# Mutating a nanobody against RepC

The target is the replication initiation protein RepC from Rhizobium: SLNAGDLGTACPDAMEFIGDVRSDRDLIMGVSRMRGAFGVSASGWEEATREIGALCASATLVYVVQMQTRPAPGSDPIKNAGGYFRAMVRLIKAGQVDLPREIFKMKTVHL

The starting nanobody, numbered sequentially along its chain: QVQLQESGGGLVQAGGSLRLSCAASGNTSSIRAMGWYRQAPGKEREFVAAISRSLLALYADSVKGRFTISRDNAKNTVYLQMNSLKPEDTAVYYCASTDKKYWGQGTQVTVSS

The two are predicted to dock like this:
Amino acid sequence: SLNAGDLGTACPDAMEFIGDVRSDRDLIMGVSRMRGAFGVSASGWEEATREIGALCASATLVYVVQMQTRPAPGSDPIKNAGGYFRAMVRLIKAGQVDLPREIFKMKTVHL
Amino acid sequence: QVQLQESGGGLVQAGGSLRLSCAASGNTSSIRAMGWYRQAPGKEREFVAAISRSLLALYADSVKGRFTISRDNAKNTVYLQMNSLKPEDTAVYYCASTDKKYWGQGTQVTVSS
Repeated sequence: SLNAGDLGTACPDAMEFIGDVRSDRDLIMGVSRMRGAFGVSASGWEEATREIGALCASATLVYVVQMQTRPAPGSDPIKNAGGYFRAMVRLIKAGQVDLPREIFKMKTVHL
Repeated sequence: QVQLQESGGGLVQAGGSLRLSCAASGNTSSIRAMGWYRQAPGKEREFVAAISRSLLALYADSVKGRFTISRDNAKNTVYLQMNSLKPEDTAVYYCASTDKKYWGQGTQVTVSS
């Protein structure tokens, strides 16, 4: 499952931009505040939170920003974070991406 | 408490360059990522660039390739090198922590055609 602590380990670079996060609520508030800087419009953010929930949308955006700033070995760079975010939301809603699993993989990369 | 002070704004012709500085003072250990936002008259404040303590940078699409953000952690100072300036870059530029807890007073950048 998703939680703020796992994101701090998996996505340390992206989480730097969010600020102090002590709870899932802090994560959601921080990401919502930063979504524009991460390249996500207000309407795109609203749609994502409606489709996959605020916590999952927040974790997705943090994941995308982490991959953009420090990609996993062998992955292509992300050039358009907003577009990638929207695509990820669609895949998560369709059950084609298991976000908790992808975040877990990132935890082992940063050890 | 943290204070942020911008400097380096001014009037410049299109195509020119300016370098903005933002010096942080006070309880600077509480600051994480820092960045620049700008606000043109009659428009909402918009993100320009941000940089983490580990020197990873983010840029708005409108400034990529023209602006470079940098950071000197020892001096608690963040810089924005602005090249190839355009009239649409005219705005008040604010330094801020990315959690938006701390803001500078702003520095005017005016780009004439």

Every structure and every effect on binding described here comes from computation, not experiment.

## CDR2 and its neighboring loops

Q: The first round tries R32→K + A57→P + L58→V + K100→Y. Binder R32 forms a salt bridge with target D20, A57 has no steady partner, L58 lies against target F17 and F38, and K100 against target R33. Is this a predicted downgrade?

A: No, it is essentially a lateral move, and the starting design remains the incumbent. K32 keeps the salt bridge and Y100 still meets R33, while the shorter V58 loses F38. Binder R53 gives up its salt bridge to target E16 as S52 and S54 gain hydrogen bonds there, so gains and losses may cancel.

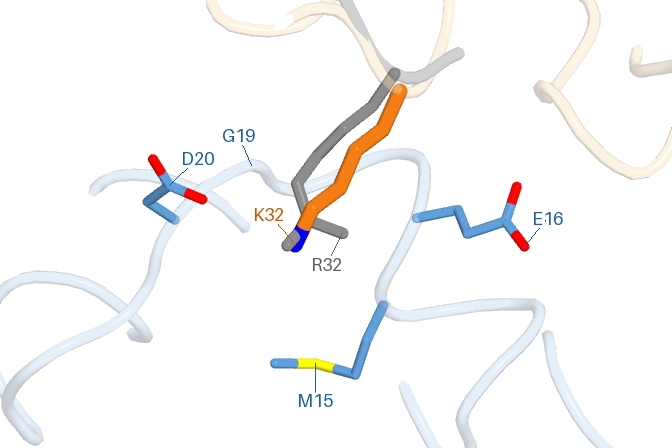
R32→K near target E16, G19 and D20, with the old side chain gray, the new one orange and target residues blue. Here and below, any dashes link polar atoms that lie close in one sampled model; only those that persist from model to model count as bonds in the text.

Q: Assess whether R32→G + S52→Q + L56→F + D99→G damages predicted binding. Binder R32 pairs with target D20, S52 touches target E16 and F17, L56 touches target D13, and D99 makes a backbone hydrogen bond to target R33.

A: It does, severely, and no reliable binding arrangement emerges. Losing the salt bridge or crowding position 52 could be responsible, but the mutations cannot be separated.

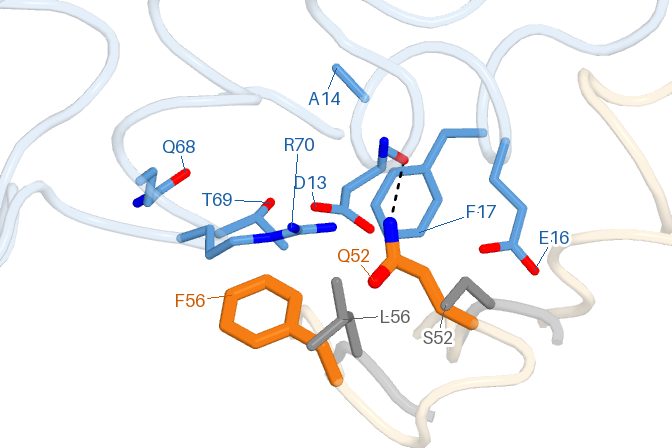
S52→Q and L56→F near target D13, E16, F17 and T69.

Q: Can A50→Y + I51→L + S52→I + S54→H out-bind the incumbent in the model? Binder A50 and S52 rest against target F17, I51 grazes it, and S54 grazes target D13 and R70.

A: No, it falls far short and finds no dependable placement. Tyrosine and isoleucine may add too much bulk around F17.

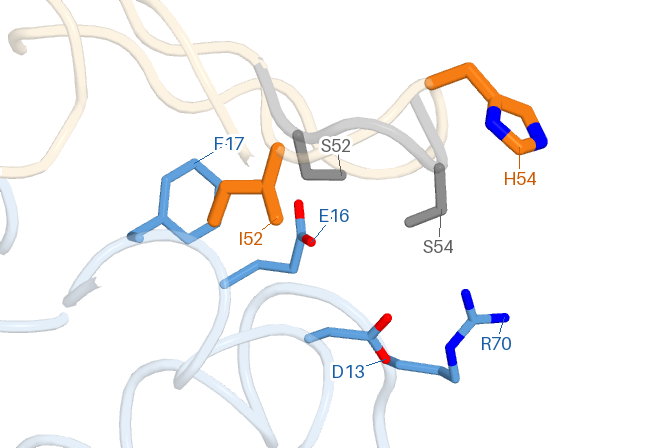
S52→I and S54→H, overlaid on the incumbent's pose, near target D13, E16, F17 and R70.

Q: With A50→D + S54→N + L58→V, would the binder be expected to hold on more firmly? Binder A50 and L58 flank target F17, L58 also reaches target F38, and S54 lies at the interface's edge.

A: No, less firmly. D50 still touches F17, N54 only brushes target D13, and V58 loses F38. Since V58 also appears in the first round's tie, a charge against the nonpolar F17 ring is the likelier problem.

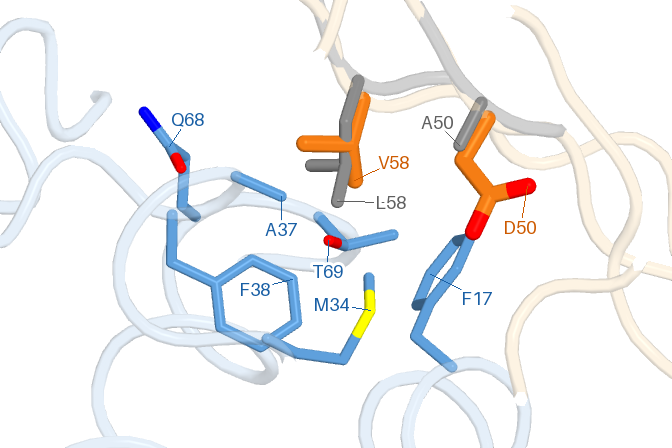
L58→V and A50→D near target F17, M34 and F38.

Q: Binder L56, in CDR2, rests against target D13. Could you tell me whether L56→F alone improves predicted affinity?

A: Yes, affinity improves, and this variant becomes the incumbent. F56 reaches target F17, Q68 and T69, probably covering more surface with its broad ring. Its presence in round 2 shows how a helpful mutation can be hidden by its companions.

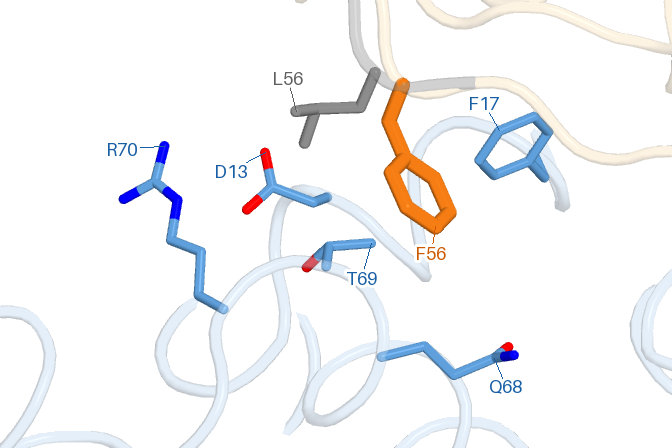
L56→F near target D13, F17, Q68 and T69.

## CDR3 and CDR2 along the target's E16 to D20 stretch

Q: Say whether A33→I + R53→H + T98→Y + D99→Q hurts or helps modelled binding. Binder A33 touches target F17, R53 forms a salt bridge with target E16, T98 hydrogen-bonds to the F17 backbone, and D99 skims the surface nearby.

A: It hurts greatly, leaving no trustworthy model of the complex. The loss of a charge pair and extra bulk beside F17 are both plausible causes.

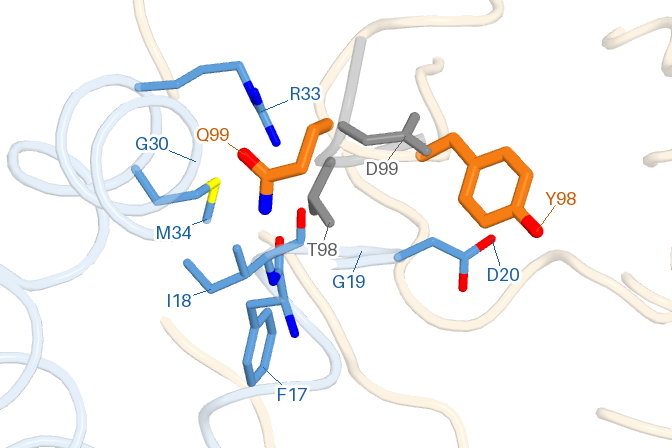
T98→Y and D99→Q, overlaid on the incumbent's pose, near target F17, I18 and R33.

Q: Should R53→I + T98→Y be considered a predicted downgrade? Binder R53 pairs with target E16, while T98 touches target M34 and hydrogen-bonds to F17 and R33.

A: Yes, a large one. I53 keeps a backbone hydrogen bond to E16 but cannot form the salt bridge. Y98 spreads over target F17, I18 and G19 without threonine's hydrogen bonds. The added surface apparently cannot replace these polar links.

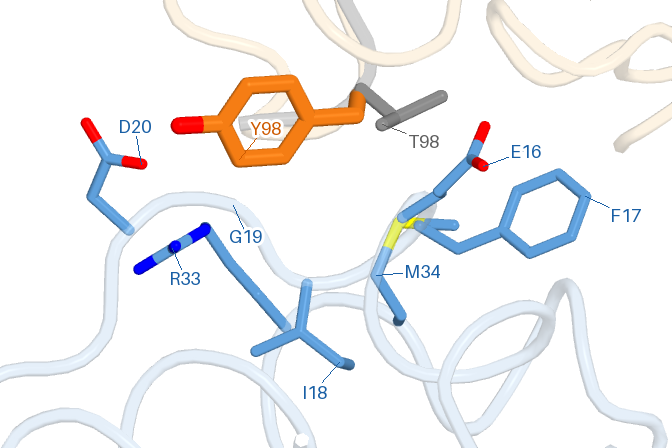
T98→Y near target F17, I18, G19 and M34.

Q: Assess whether A50→I + S52→G + S54→R + K100→F damages predicted binding. Binder A50 and S52 touch target F17, S54 grazes target D13 and E16, and K100 lies against target R33.

A: It doesn't; binding improves, and all four mutations enter the incumbent. I50 meets F17, while G52 makes little contact. R54 forms a salt bridge with D13 and hydrogen-bonds to the backbone of target P12, despite nearing the positive target R70. F100 covers target R33 and M34. Better nonpolar packing and the new charge pair may both contribute.

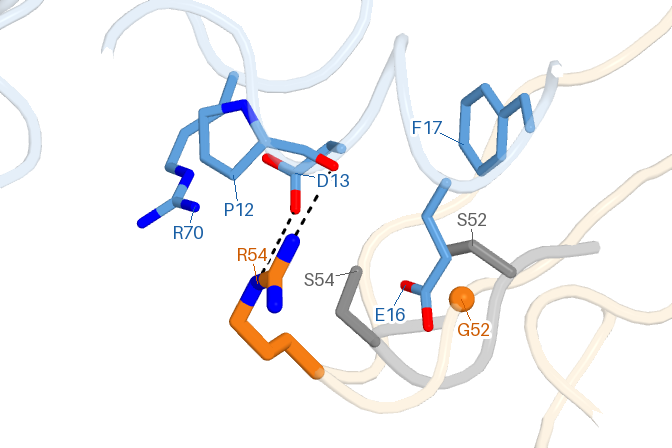
S54→R and S52→G near target P12, D13, E16 and F17.

Q: Can I50→V + I51→L + D99→E + F100→Y out-bind the incumbent in the model? Binder I50 sits against target F17, I51 brushes it, D99 brushes target R33, and F100 covers target R33 and M34.

A: No, it falls far short. V50 still touches F17, and E99 hydrogen-bonds to the backbone of target D20, though close to its negative side chain. Y100 loses M34, and binder R54 lets go of target P12. These shifts do not clearly explain so large a drop.

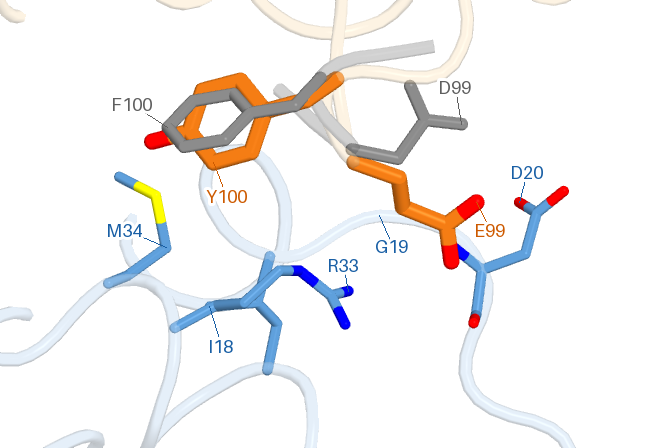
D99→E and F100→Y near target G19, D20, R33 and M34.

Q: Would R32→K + G52→S + R54→S + T98→F be expected to give a firmer hold? Binder R32 pairs with target D20, G52 grazes target E16 and F17, R54 engages target P12 and D13, and T98 hydrogen-bonds to the F17 backbone.

A: No, a looser one. K32 keeps its salt bridge and both serines hydrogen-bond to E16, but the salt bridges from binder positions 53 and 54 disappear. F98, like Y98 before it, loses the hydrogen bond to F17. Those losses probably outweigh the gains.

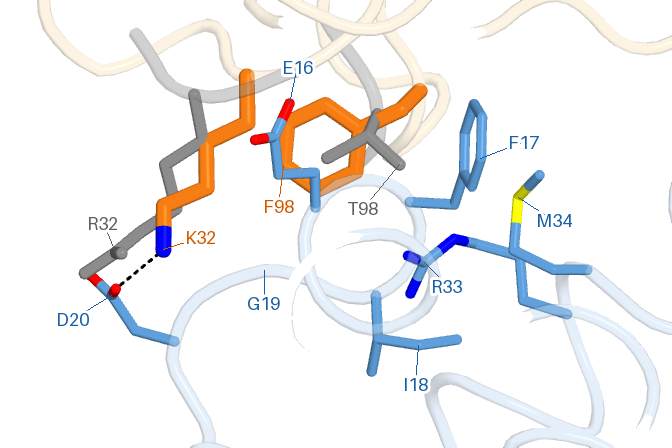
T98→F and R32→K near target F17, I18, G19 and D20.

## CDR2 around the target's F17 and F38

Q: Binder I50 contacts target F17, and G52 lies just off target E16 and F17. Could you tell me whether I50→V + G52→V improves predicted affinity?

A: No, affinity drops sharply, and the binder's placement becomes uncertain. Position 52 may lack room for a branched side chain, although V50 also appears in round 9's decline.

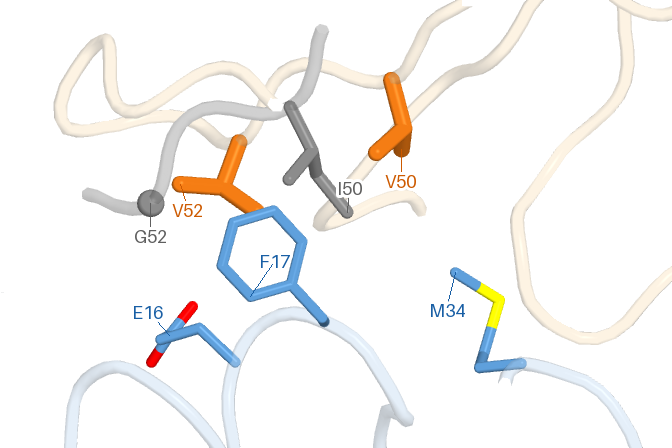
G52→V and I50→V near target E16, F17 and M34.

Q: Say whether A57→P + L58→N hurts or helps modelled binding. Binder A57 grazes target T69, and L58 touches target F17, F38 and Q68.

A: It helps, and both mutations join the incumbent. N58 keeps F17 and F38 while hydrogen-bonding to Q68 and T69, which suggests that this site rewards polar groups as well as packing. P57 makes little contact but may stiffen the backbone. The gain comes even though binder R54 loses its salt bridge to target D13.

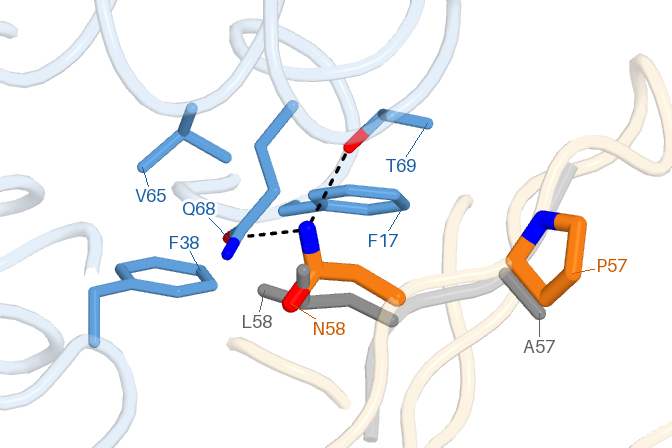
L58→N and A57→P near target F17, F38, Q68 and T69.

Q: Binder I50 lies against target F17. Should I50→L be considered a predicted downgrade?

A: Yes, a downgrade. L50 touches both F17 and target F38, but binder T98 loses its backbone hydrogen bond to target R33. Leucine and isoleucine are the same size, so shape probably makes the difference.

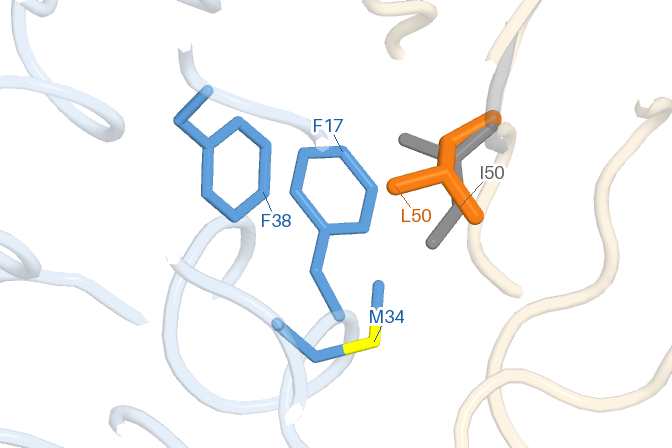
I50→L near target F17, M34 and F38.

Q: Assess whether I50→L + I51→T + G52→I + R54→K damages predicted binding. Binder I50 contacts target F17, I51 and G52 skim it, and R54 touches target P12 near R70.

A: It does, heavily, with no convincing docked arrangement. L50 is already unfavorable alone, and isoleucine at 52 may add crowding.

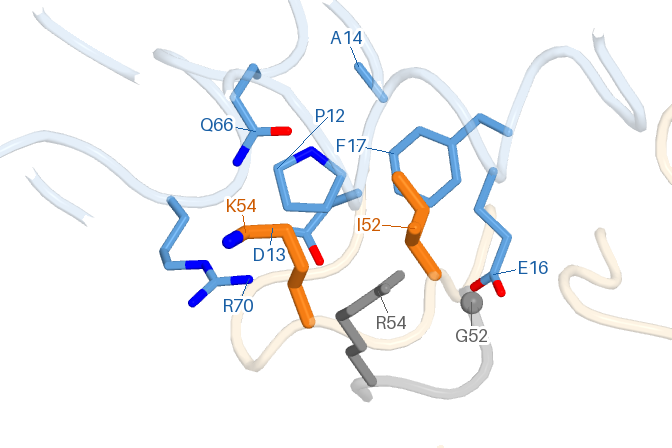
R54→K and G52→I, overlaid on the incumbent's pose, near target P12, D13, E16 and F17.

## CDR1, CDR2 and CDR3 across the site

Q: Can R32→L + I50→V + I51→F out-bind the incumbent in the model? Binder R32 touches target E16 and pairs with D20, I50 meets target F17, and I51 grazes it.

A: No, it falls far short and has no reliable pose. Leucine cannot complement D20's charge, and the other mutations may disturb the fit around F17.

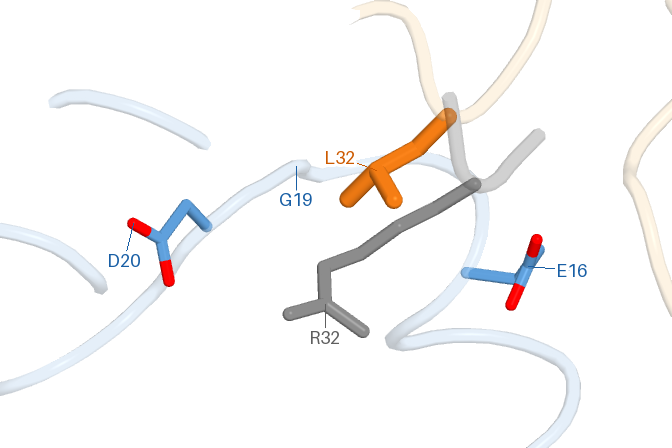
R32→L near target E16, G19 and D20.

Q: With I50→G replacing the isoleucine that faces target F17, would the binder be expected to hold on more firmly?

A: No, far less firmly. G50 hardly reaches F17, and neighboring contacts loosen, including binder T98's backbone hydrogen bond to target R33. Removing the side chain probably leaves a hollow beside the ring.

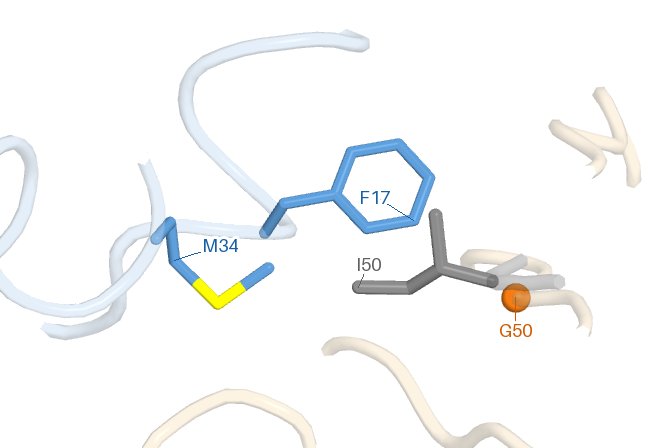
I50→G near target F17 and M34.

Q: Binder R32 pairs with target D20, and I50 contacts target F17. Could you tell me whether R32→A + I50→D improves predicted affinity?

A: No, affinity drops steeply, and the model cannot place the binder with confidence. The variant removes a salt bridge and puts a charge where a nonpolar group fits, either of which could be costly.

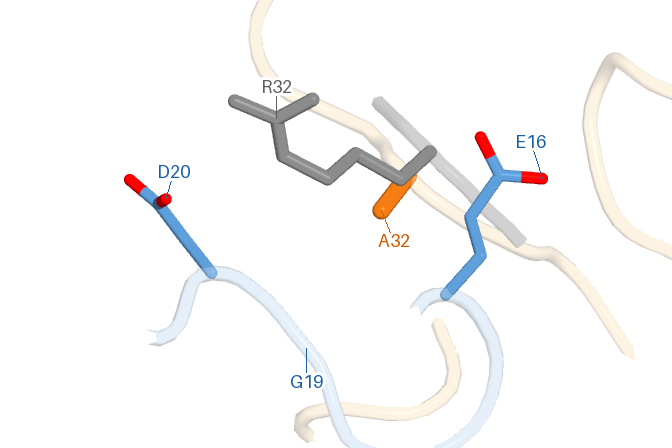
R32→A, overlaid on the incumbent's pose, near target E16, G19 and D20.

Q: Say whether G52→Y + R53→I + R54→Y + P57→R hurts or helps modelled binding. Binder G52 skims target E16 and F17, R53 pairs with E16, R54 touches target P12, and P57 grazes target T69.

A: It hurts greatly, and no dependable complex results. A large side chain at 52 and the loss of R53's charge are again suspects, though neither is isolated.

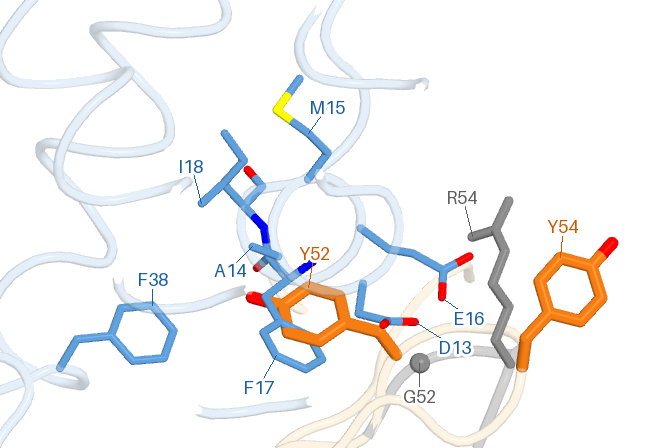
R54→Y and G52→Y, overlaid on the incumbent's pose, near target D13, E16 and F17.

Q: Should F56→Y + N58→W + D99→E be considered a predicted downgrade? Binder F56 touches target D13 and R70, N58 touches target F17 and F38 and hydrogen-bonds to Q68 and T69, and D99 brushes target R33.

A: No, an upgrade, and all three mutations are kept. W58 spans target F17, F38, V65, Q68 and A81 and hydrogen-bonds to the backbone of target A37. Y56 adds T69, while E99 reaches target G19 and R33 and hydrogen-bonds to the D20 backbone. Tryptophan plausibly suits this largely nonpolar patch, but it cannot be credited alone.

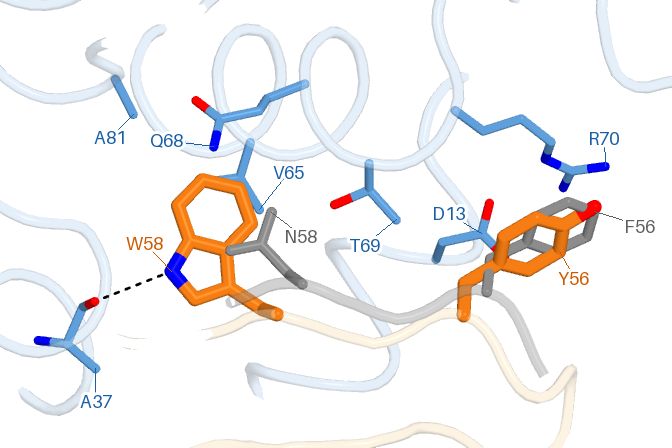
N58→W and F56→Y near target A37, V65, Q68, T69 and A81.

## What RepC wants from a binder

The design from round 19 is the best overall, with a confidently modelled interface and far better predicted binding than the start: QVQLQESGGGLVQAGGSLRLSCAASGNTSSIRAMGWYRQAPGKEREFVAIIGRRLYPWYADSVKGRFTISRDNAKNTVYLQMNSLKPEDTAVYYCASTEFKYWGQGTQVTVSS

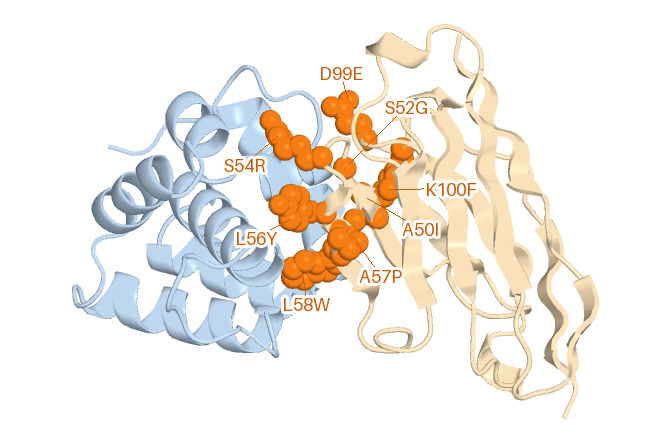
The final complex, with the target pale blue, the binder pale orange and side chains that differ from the start as orange spheres.

The predictions favor a close fit around target F17, supplied by binder A33, I50, W58 and T98. Isoleucine at 50 beats both leucine and glycine in direct comparisons. Position 58 can use a large ring with a hydrogen-bond donor, and an aromatic residue at 56 suits the surface around target D13, T69 and R70.

They also favor positive side chains at binder positions 32 and 53, facing target D20 and E16. In the best design, binder E99 and F100 lie against target R33, R54 covers target P12, and framework F47 meets target A37.

The changes to avoid are anything larger than serine at 52, aromatic residues at 98, aspartate or valine at 50, replacements for I51, and loss of the charge at 32 or 53. Each appears only in variants predicted to bind worse, but always alongside other mutations, so these warnings are less certain than the single-mutation results.